Designing a minibinder against a HAD family phosphatase from Holdemania

Target sequence: MKALIFDMDGVIIDSEKVYEQADQQWFTENGIKTDRIALRQCLGCTDDVNWGMIARWNPELDIAEVFQKYRAFCRDVRVNYEKIYRPYVQTLIDQCRRCGILTALASSSPMDNIQTVLCDCQLEGQFDLVVSGCDLPVSKPDPAIFLQCAKQLGCAPAECVVIEDSLNGVTAGKRAGMTVIGLDDPYFGQDLSKADVRVDQLEQIVITDKGFLIGGQAL

Starting binder sequence: SEEDEIFSALLAMLFQFYMQALDILENFFKRRKLPKKELKKAEKQVKKDFRKAIKELRKNPSQEVAQKLLSKMMKNFFKMLDEILERKKQ

This is the structural model for those sequences.
Amino acid sequence: MKALIFDMDGVIIDSEKVYEQADQQWFTENGIKTDRIALRQCLGCTDDVNWGMIARWNPELDIAEVFQKYRAFCRDVRVNYEKIYRPYVQTLIDQCRRCGILTALASSSPMDNIQTVLCDCQLEGQFDLVVSGCDLPVSKPDPAIFLQCAKQLGCAPAECVVIEDSLNGVTAGKRAGMTVIGLDDPYFGQDLSKADVRVDQLEQIVITDKGFLIGGQAL
Amino acid sequence: SEEDEIFSALLAMLFQFYMQALDILENFFKRRKLPKKELKKAEKQVKKDFRKAIKELRKNPSQEVAQKLLSKMMKNFFKMLDEILERKKQ
């Protein structure tokens, strides 16, 4: 293996719980009836699907107006990324560097948001490559963002390992022809069964001169 | 119910365009440095068209009606963009 590719949300930062909590608080404050479990099970669904469900649950609601207010709320949400950062990420980067393994960050977020996360978590300049999928014509589960990482790192897809936390992300990594480590969080219940291996914590991943070890076993 | 699920799926089609239209407007006005007051006016028109489409879809929730409503929303939106461009050049 010659490269390790990180997803940002749910992997570097435990951000999905914070986003869910902010949404639920906003829904409550604005009198919007939701099924929290149904929305959680649709983590990674597009907004049109999620808001179709919200409209169904709230047939009397002016959904066009409410969504416009929600867009404004989302622009104002502030997250303390340092508090939700997974510090073992730096340990993995250091292990990769010592073993001559290239590192990349691949995120669907805009580049300026990615840079804010890197700054707040003291990871500026730590990755060999940072790719934003925001300007790509397609998103996960399409493999484009991971294939771009492999190309820019000069690695074959089969030489790349991806860490992902979502069904769409795991699917994208496998479609790219890569090895995928699924970071499993039972709270969200994502179907990570397509991953080559699943871990509950990043600390189960150890990178040595002999390869990747997952829970002490060779990947 | 199945009827509610059908309506929800059909509404998602219209919602997808509504979300895209709002994003397109914001980028369009930002890139051209157009007044925020005029952006709010344009967004109000897009919202009005979507509200009307939701009301019509709820009366007759079918794929054919949803596609017709989507086409009308798109036509109205791009016509509005063209009118804004023509006004700016004058």
């Amino acid at each position: 293996m010659k490269a390790l590719i990180f997803d940002m949300d749910g992997v570097i930062i435990d951000s999905e719980k914070v986003y869910e909590q902010a949404d639920q608080q906003w829904f409550t404050e604005n009198g919007i009836k939701t099924d929290r479990i149904a929305l959680r099970q649709c983590l990674g669904c597009t907004d049109d699907v999620n808001w179709g469900m919200i409209a169904r649950w709230n047939p009397e609601l002016d959904i066009a107006e409410v969504f416009q207010k929600y867009r404004a709320f989302c622009r104002d949400v502030r997250v303390n990324y340092e508090k939700i950062y997974r510090p073992y990420v730096q340990t993995l980067i250091d292990q990769c560097r010592r073993c001559g393994i290239l590192t990349a960050l691949a995120s669907s977020s805009p580049m300026d948001n990615i840079q804010t996360v890197l700054c707040d978590c003291q990871l500026e300049g730590q990755f060999d490559l940072v790719v934003s999928g925001c300007d790509l014509p397609v998103s996960k589960p399409d493999p484009a963002i991971f294939l771009q990482c492999a190309k820019q790192l000069g690695c074959a897809p089969a030489e790349c390992v991806v860490i992902e936390d979502s069904l769409n992300g795991v699917t994208a990594g496998k479609r790219a022809g890569m090895t995928v480590i699924g970071l499993d969080d039972p709270y969200f219940g994502q179907d990570l069964s397509k991953a080559d291996v699943r871990v509950d914590q990043l600390e189960q991943i150890v990178i040595t001169d002999k390869g990747f070890l997952i829970g002490g076993q060779a990947l | 119910s199945e009827e509610d699920e059908i309506f929800s799926a059909l509404l998602a089609m219209l919602f997808q365009f509504y979300m895209q239209a709002l994003d397109i407007l914001e980028n369009f006005f930002k890139r051209r440095k157009l007044p925020k007051k005029e952006l709010k006016k344009a967004e109000k028109q897009v919202k009005k068209d979507f509200r009307k489409a939701i009301k019509e879809l709820r009366k007759n929730p079918s794929q054919e009606v949803a596609q017709k409503l989507l086409s009308k929303m798109m036509k109205n939106f791009f016509k509005m963009l063209d009118e804004i461009l023509e006004r700016k050049k004058q």

Nothing here was measured in a lab: the structures are computed, and every effect is judged from a model's prediction of the interface.

Step 1. Q: What do Y18V, L22F and E26G do together in the binder's first helix? A: Predicted binding is weaker, so the parent sequence stays. In the parent, Y18 lies against target A64 and F67 and hydrogen-bonds to the A64 backbone, L22 rests on target R71, and E26 forms salt bridges with target R71 and R75. Valine is much shorter than tyrosine, phenylalanine needs more room than leucine, and glycine gives up both charge and helix stability. Any of these could contribute, and the variant has no reliable placement from which to judge.

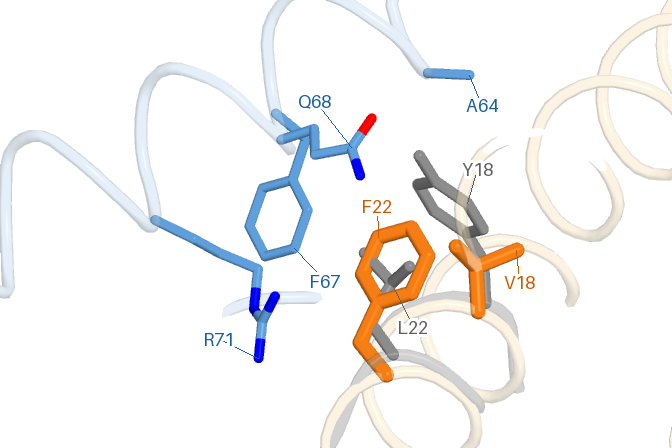
Binder changes L22F and Y18V, overlaid on the parent's pose near target A64, F67, Q68 and R71, with old side chains gray, new ones orange and target residues blue. Here and below, any dashes link polar atoms that lie close in one sampled model; a bond that most other predictions lack is treated as absent in the text.

Step 2. Q: How does the binder fare with D4Y and L11F in the first helix and R51Q in the second? A: It scores below the parent sequence, and the changes are dropped. Binder D4 lies against target R56, L11 only grazes target A55, and R51 pairs with the acidic target residues D62 and E65. Glutamine cannot form those salt bridges, while the two new rings add bulk. The model cannot settle on a pose, and the three effects cannot be separated.

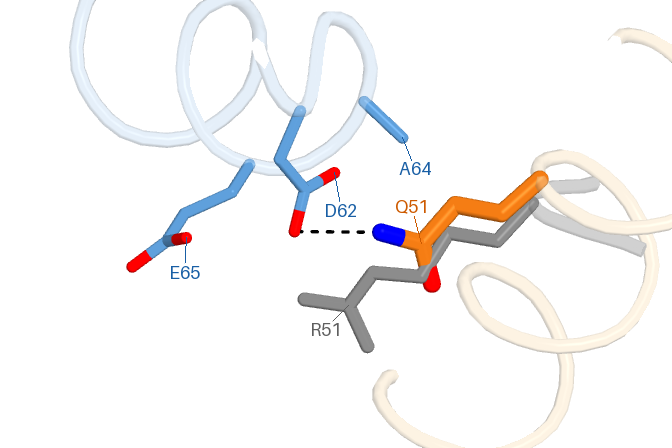
Binder change R51Q beside target D62, A64 and E65.

Step 3. Q: What follows from K47E in the binder's second helix, with K68R and E83K in the third? A: The set is predicted to be harmless but no real help, so the parent sequence is kept. Binder positions 68 and 83 have no lasting target contact before or after. E47 keeps the lysine's packing on target A64 and E65 and its hydrogen bond to target Q68, but trades a salt bridge with E65 for like charges near D62 and E65. Binder R51 also loses its bridge to E65. New hydrogen bonds, from binder S8 to target R56 and binder Y18 to target Q68, may offset these costs.

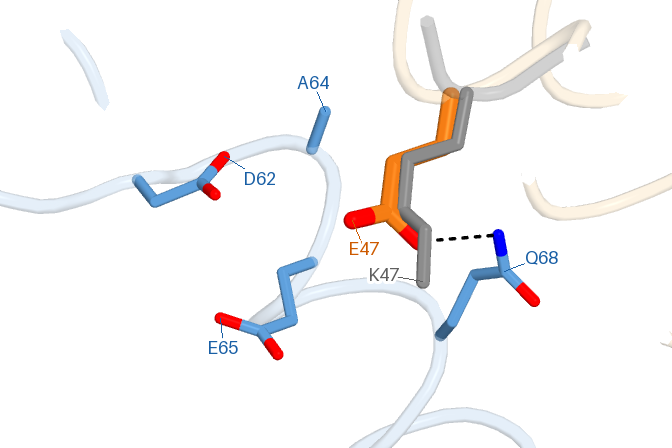
Binder change K47E among target D62, A64, E65 and Q68.

Step 4. Q: What is the effect of E43Q alone, in the binder's second helix? A: The variant is a poorer predicted binder and is set aside. E43 only brushes target Q68, and glutamine keeps its shape while removing its charge, yet no dependable pose emerges. The contacts do not explain this result.

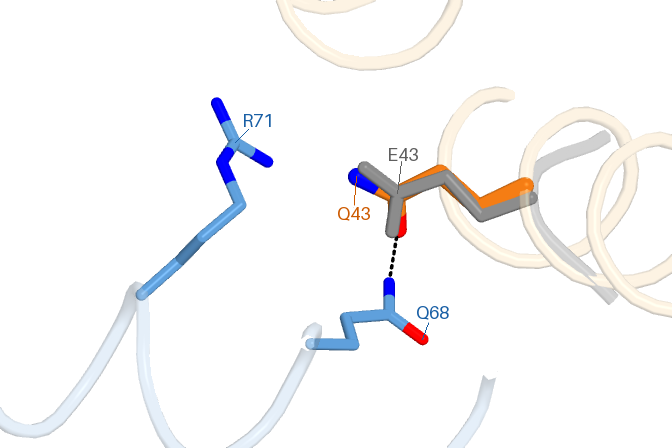
Binder change E43Q near target Q68 and R71.

Step 5. Q: What does R51H do by itself in the binder's second helix? A: It is predicted to be harmful and is not kept. Histidine is shorter than arginine and mostly uncharged at neutral pH, making it a poor partner for target D62 and E65. The variant has no convincing pose, which suggests that this parent's arrangement draws support from the R51 salt bridges.

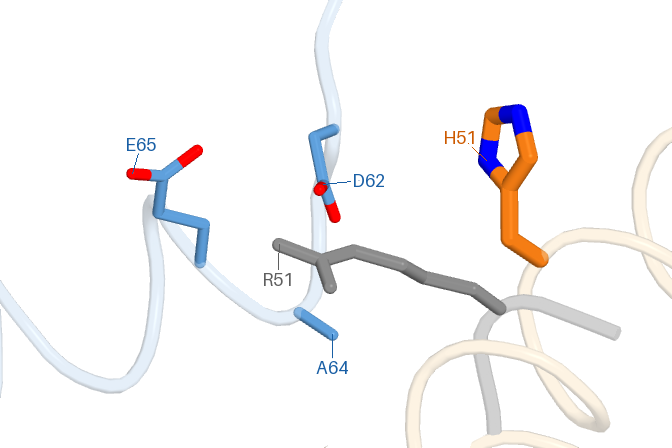
Binder change R51H beside target D62, A64 and E65.

Step 6. Q: How does E26K, in the binder's first helix, compare with the parent sequence? A: It scores below the parent, which stays. The change puts a positive charge where glutamate paired with target R71 and R75, and the model no longer places the binder reliably. In this parent's pose, replacing attraction with repulsion is a plausible cause.

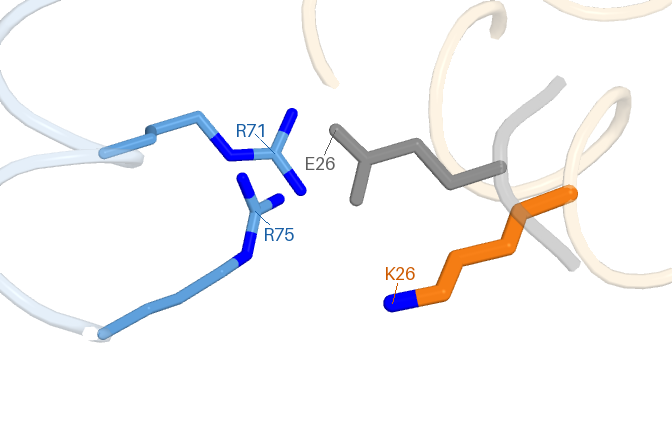
Binder change E26K near target R71 and R75.

Step 7. Q: What happens with Q16K in the binder's first helix? A: Predicted binding is stronger, and the variant becomes the parent sequence. Glutamine and lysine both lie against target D48, so the contacts alone do not account for the gain. A positive charge beside that aspartate may help, although no salt bridge appears.

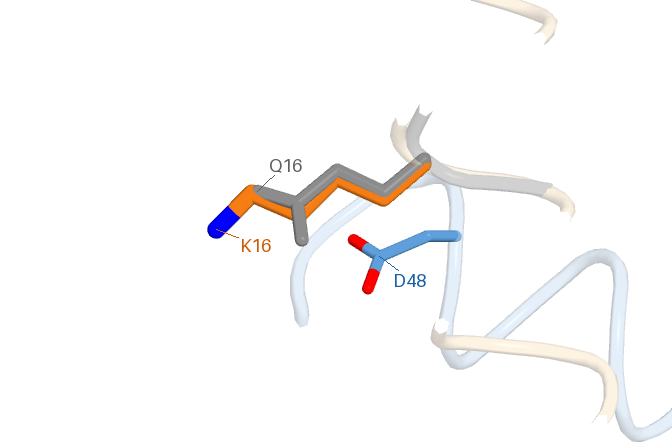
Binder change Q16K next to target D48.

Step 8. Q: What does K47R do in the binder's second helix? A: It makes a better predicted binder and is carried forward with K16. Arginine keeps the packing on target A64 and E65 and the hydrogen bond to target Q68. It adds packing on Q68, though the salt bridge with E65 is gone. Elsewhere, target R56 gains a salt bridge and a backbone hydrogen bond with binder D4, plus packing from binder F7. The benefit may come from a better overall fit, since charge at position 47 is unchanged.

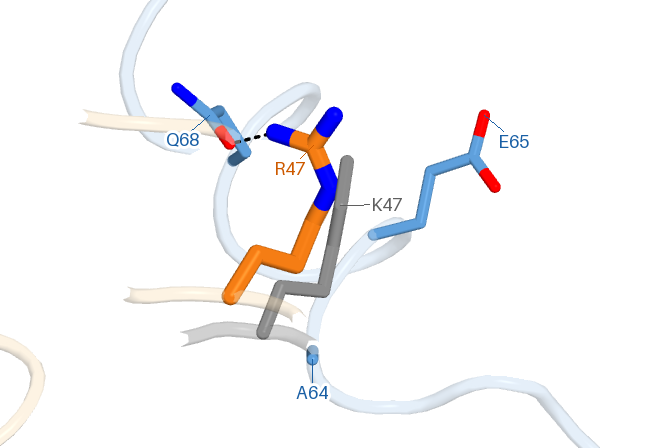
Binder change K47R among target A64, E65 and Q68.

Step 9. Q: What comes of combining E26R in the binder's first helix, R51A in the second and R58P in the following loop? A: The variant scores above the parent sequence and replaces it. All three positions lose steady contact with the target. E26 had bridged to target R71 and R75, R51 had paired with target D62, and R58 had touched target P59 and hydrogen-bonded to the target A55 backbone. The binder shifts: its D4 leaves target R56, its L11 meets target M53, and its E5 lies against target P141 and forms a salt bridge with target R175. The new pose apparently does without the charge pairs probed in steps 5 and 6. Proline may help by stiffening the loop, but no single change can take the credit.

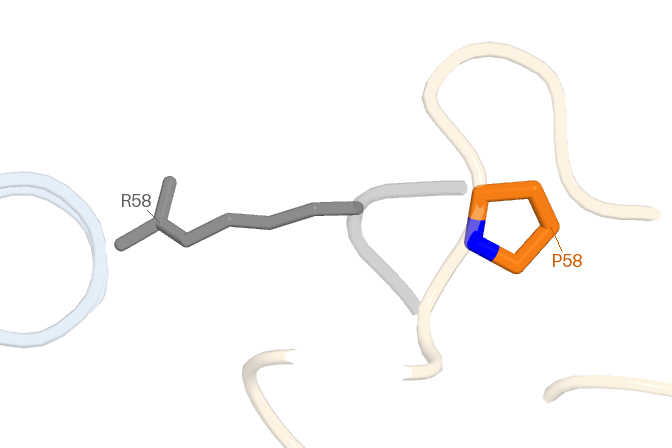
Binder change R58P, with the old binder overlaid on the new pose and no target residue near enough to draw.

Step 10. Q: What do K16R in the binder's first helix, R47D in the second and L57I in the loop do together? A: Predicted binding is much weaker, and the parent sequence stands. In the shifted pose, binder K16 lies on target D48 and hydrogen-bonds to the target L136 backbone. Binder R47 forms a salt bridge with target D62 and a hydrogen bond to the target E60 backbone, while binder L57 makes a backbone hydrogen bond with target R56. The variant lacks a credible pose. Aspartate facing D62 is a suspect, even though an acid at position 47 was tolerated in the earlier pose of step 3. The bulkier tip of R16 or the branching of I57 could also matter.

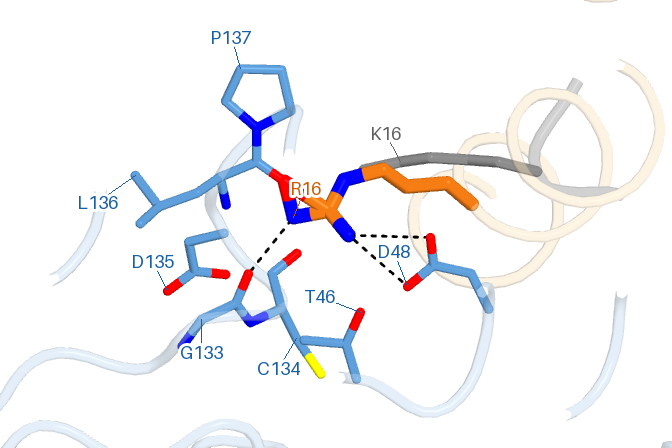
Binder change K16R with target T46, D48 and G133 through P137.

Step 11. Q: How does the binder respond to E5K and K16H in the first helix, plus I54Y in the second? A: It scores far below the parent sequence, so none is kept. K5 would face target R175 with a like charge, H16 may be too short to reach the target L136 backbone, and Y54 puts a large ring where isoleucine fits against target R56. With no trustworthy pose, these remain possibilities that the step cannot tell apart.

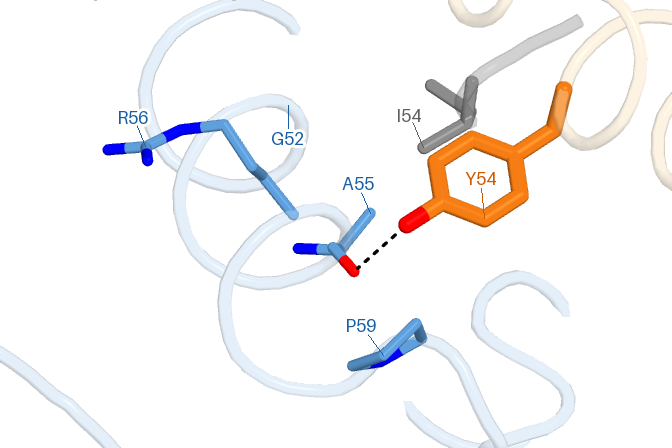
Binder change I54Y near target G52, A55, R56 and P59.

Step 12. Q: What is the result of F50L alone, in the binder's second helix? A: It is predicted to be very harmful and is discarded. F50 rests on target A55 and I63, and with leucine the model finds no secure placement. Both side chains are hydrophobic, so the ring's size and flat shape probably matter, whether for covering this patch or for bracing the binder's own helices.

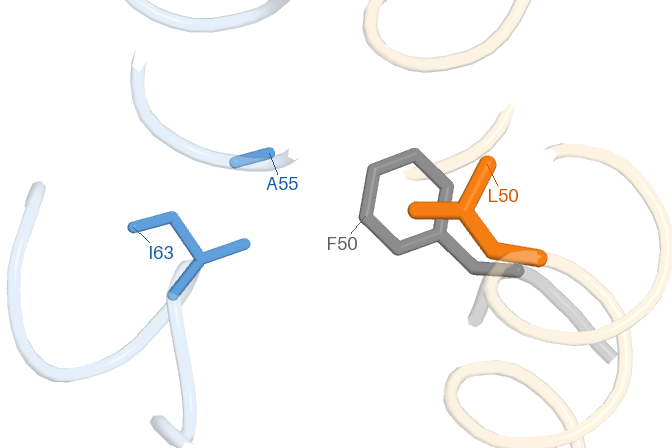
Binder change F50L, overlaid on the parent's pose by target A55 and I63.

Step 13. Q: What about F15K and M19N in the binder's first helix, together with I54Y in the second? A: This is a much poorer predicted binder, and the parent sequence remains. Binder F15 sits among target W51, G52, I63 and F67, and binder M19 covers target A64 and F67. Charged or polar groups are costly to bury on such a nonpolar surface, which could explain why no firm pose is found. I54Y again alters the residue against target R56, but it is never tried alone, so its share is unknown.

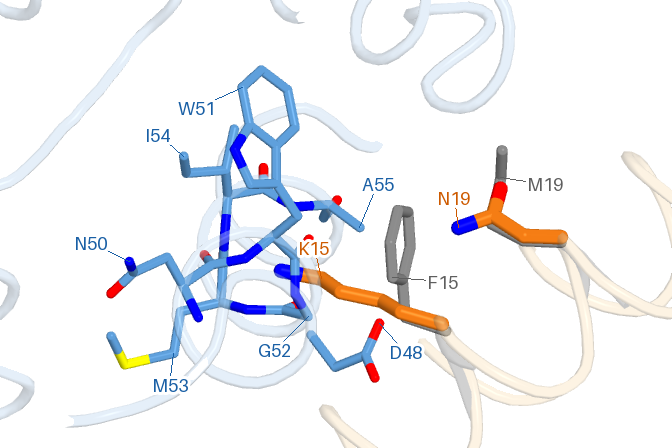
Binder changes F15K and M19N, overlaid on the parent's pose near target D48 and N50 through A55.

Step 14. Q: What does K16M do on its own in the binder's first helix? A: Predicted binding is far weaker, so lysine stays. Methionine still lies against target D48, but the hydrogen bond to the target L136 backbone disappears. The two side chains are of similar length, which points to lysine's charged, hydrogen-bonding tip as the useful part.

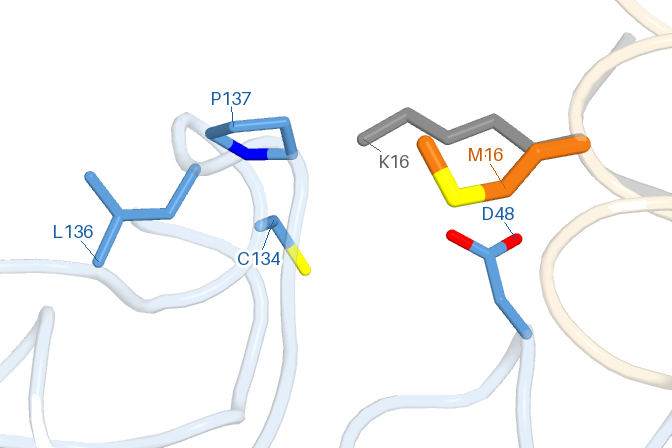
Binder change K16M near target D48, C134, L136 and P137.

Step 15. Q: How does R47A, in the binder's second helix, affect the design? A: It scores below the parent sequence and is not adopted. Alanine makes no lasting target contact, giving up the packing and salt bridge with target D62 and the hydrogen bond to the target E60 backbone. Arginine's reach and charge appear to suit this acidic loop in the shifted pose.

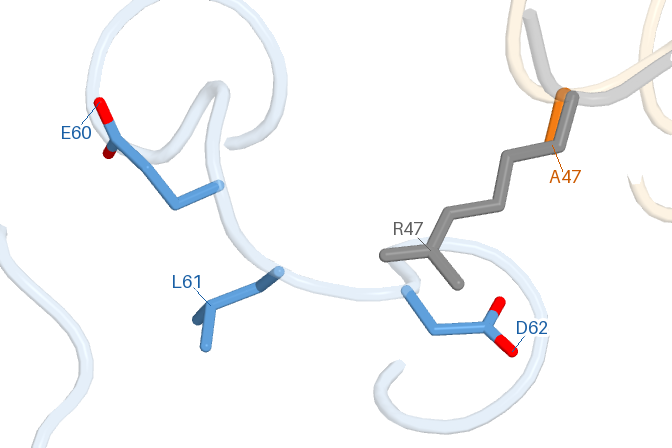
Binder change R47A beside target E60, L61 and D62.

The best design is the one from step 9, carrying Q16K, E26R, K47R, R51A and R58P. It is a far better predicted binder than the starting sequence, and its interface is modelled with confidence.

Final binder sequence: SEEDEIFSALLAMLFKFYMQALDILRNFFKRRKLPKKELKKAEKQVRKDFAKAIKELPKNPSQEVAQKLLSKMMKNFFKMLDEILERKKQ

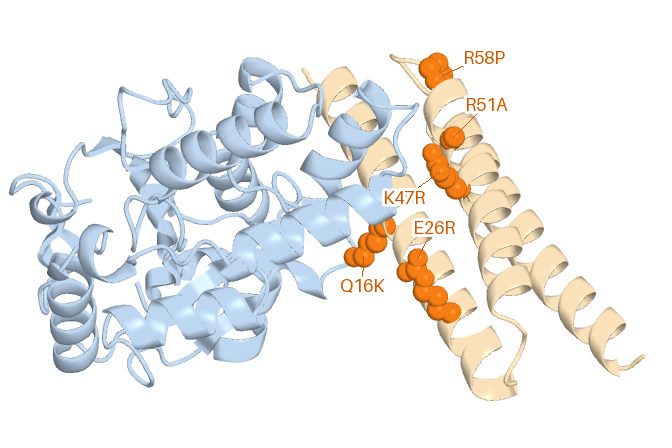
The final complex, with the target pale blue, the binder pale orange and the side chains that differ from the start shown as orange spheres.

For this target, the predictions favor a hydrophobic center with polar contacts around it. Binder F15, Y18, M19 and F50 cover the surface formed by target W51, G52, A55, I63, A64 and F67, and large nonpolar or aromatic side chains appear to suit it. Only F50 is tested alone, and there even leucine is a poor substitute. Binder F7, L11 and I54 pack around target R56, which also hydrogen-bonds with the binder backbone at I54 and L57, while the small binder A12 sits against target D48 and V49.

At the edges, the predictions favor lysine at binder position 16, beside target D48 and the L136 backbone, and arginine at binder position 47, reaching target E60 and D62. An acid at binder position 5 complements target R175, though its value is never isolated. The predictions argue against shrinking F50 or removing the charged tips of K16 and R47 and, less directly, against polar residues in the center or like charges facing target D62 and R175. Salt bridges are worth preserving only as far as the pose needs them: those from binder positions 26 and 51 seem to support the starting design, yet the best design does without them.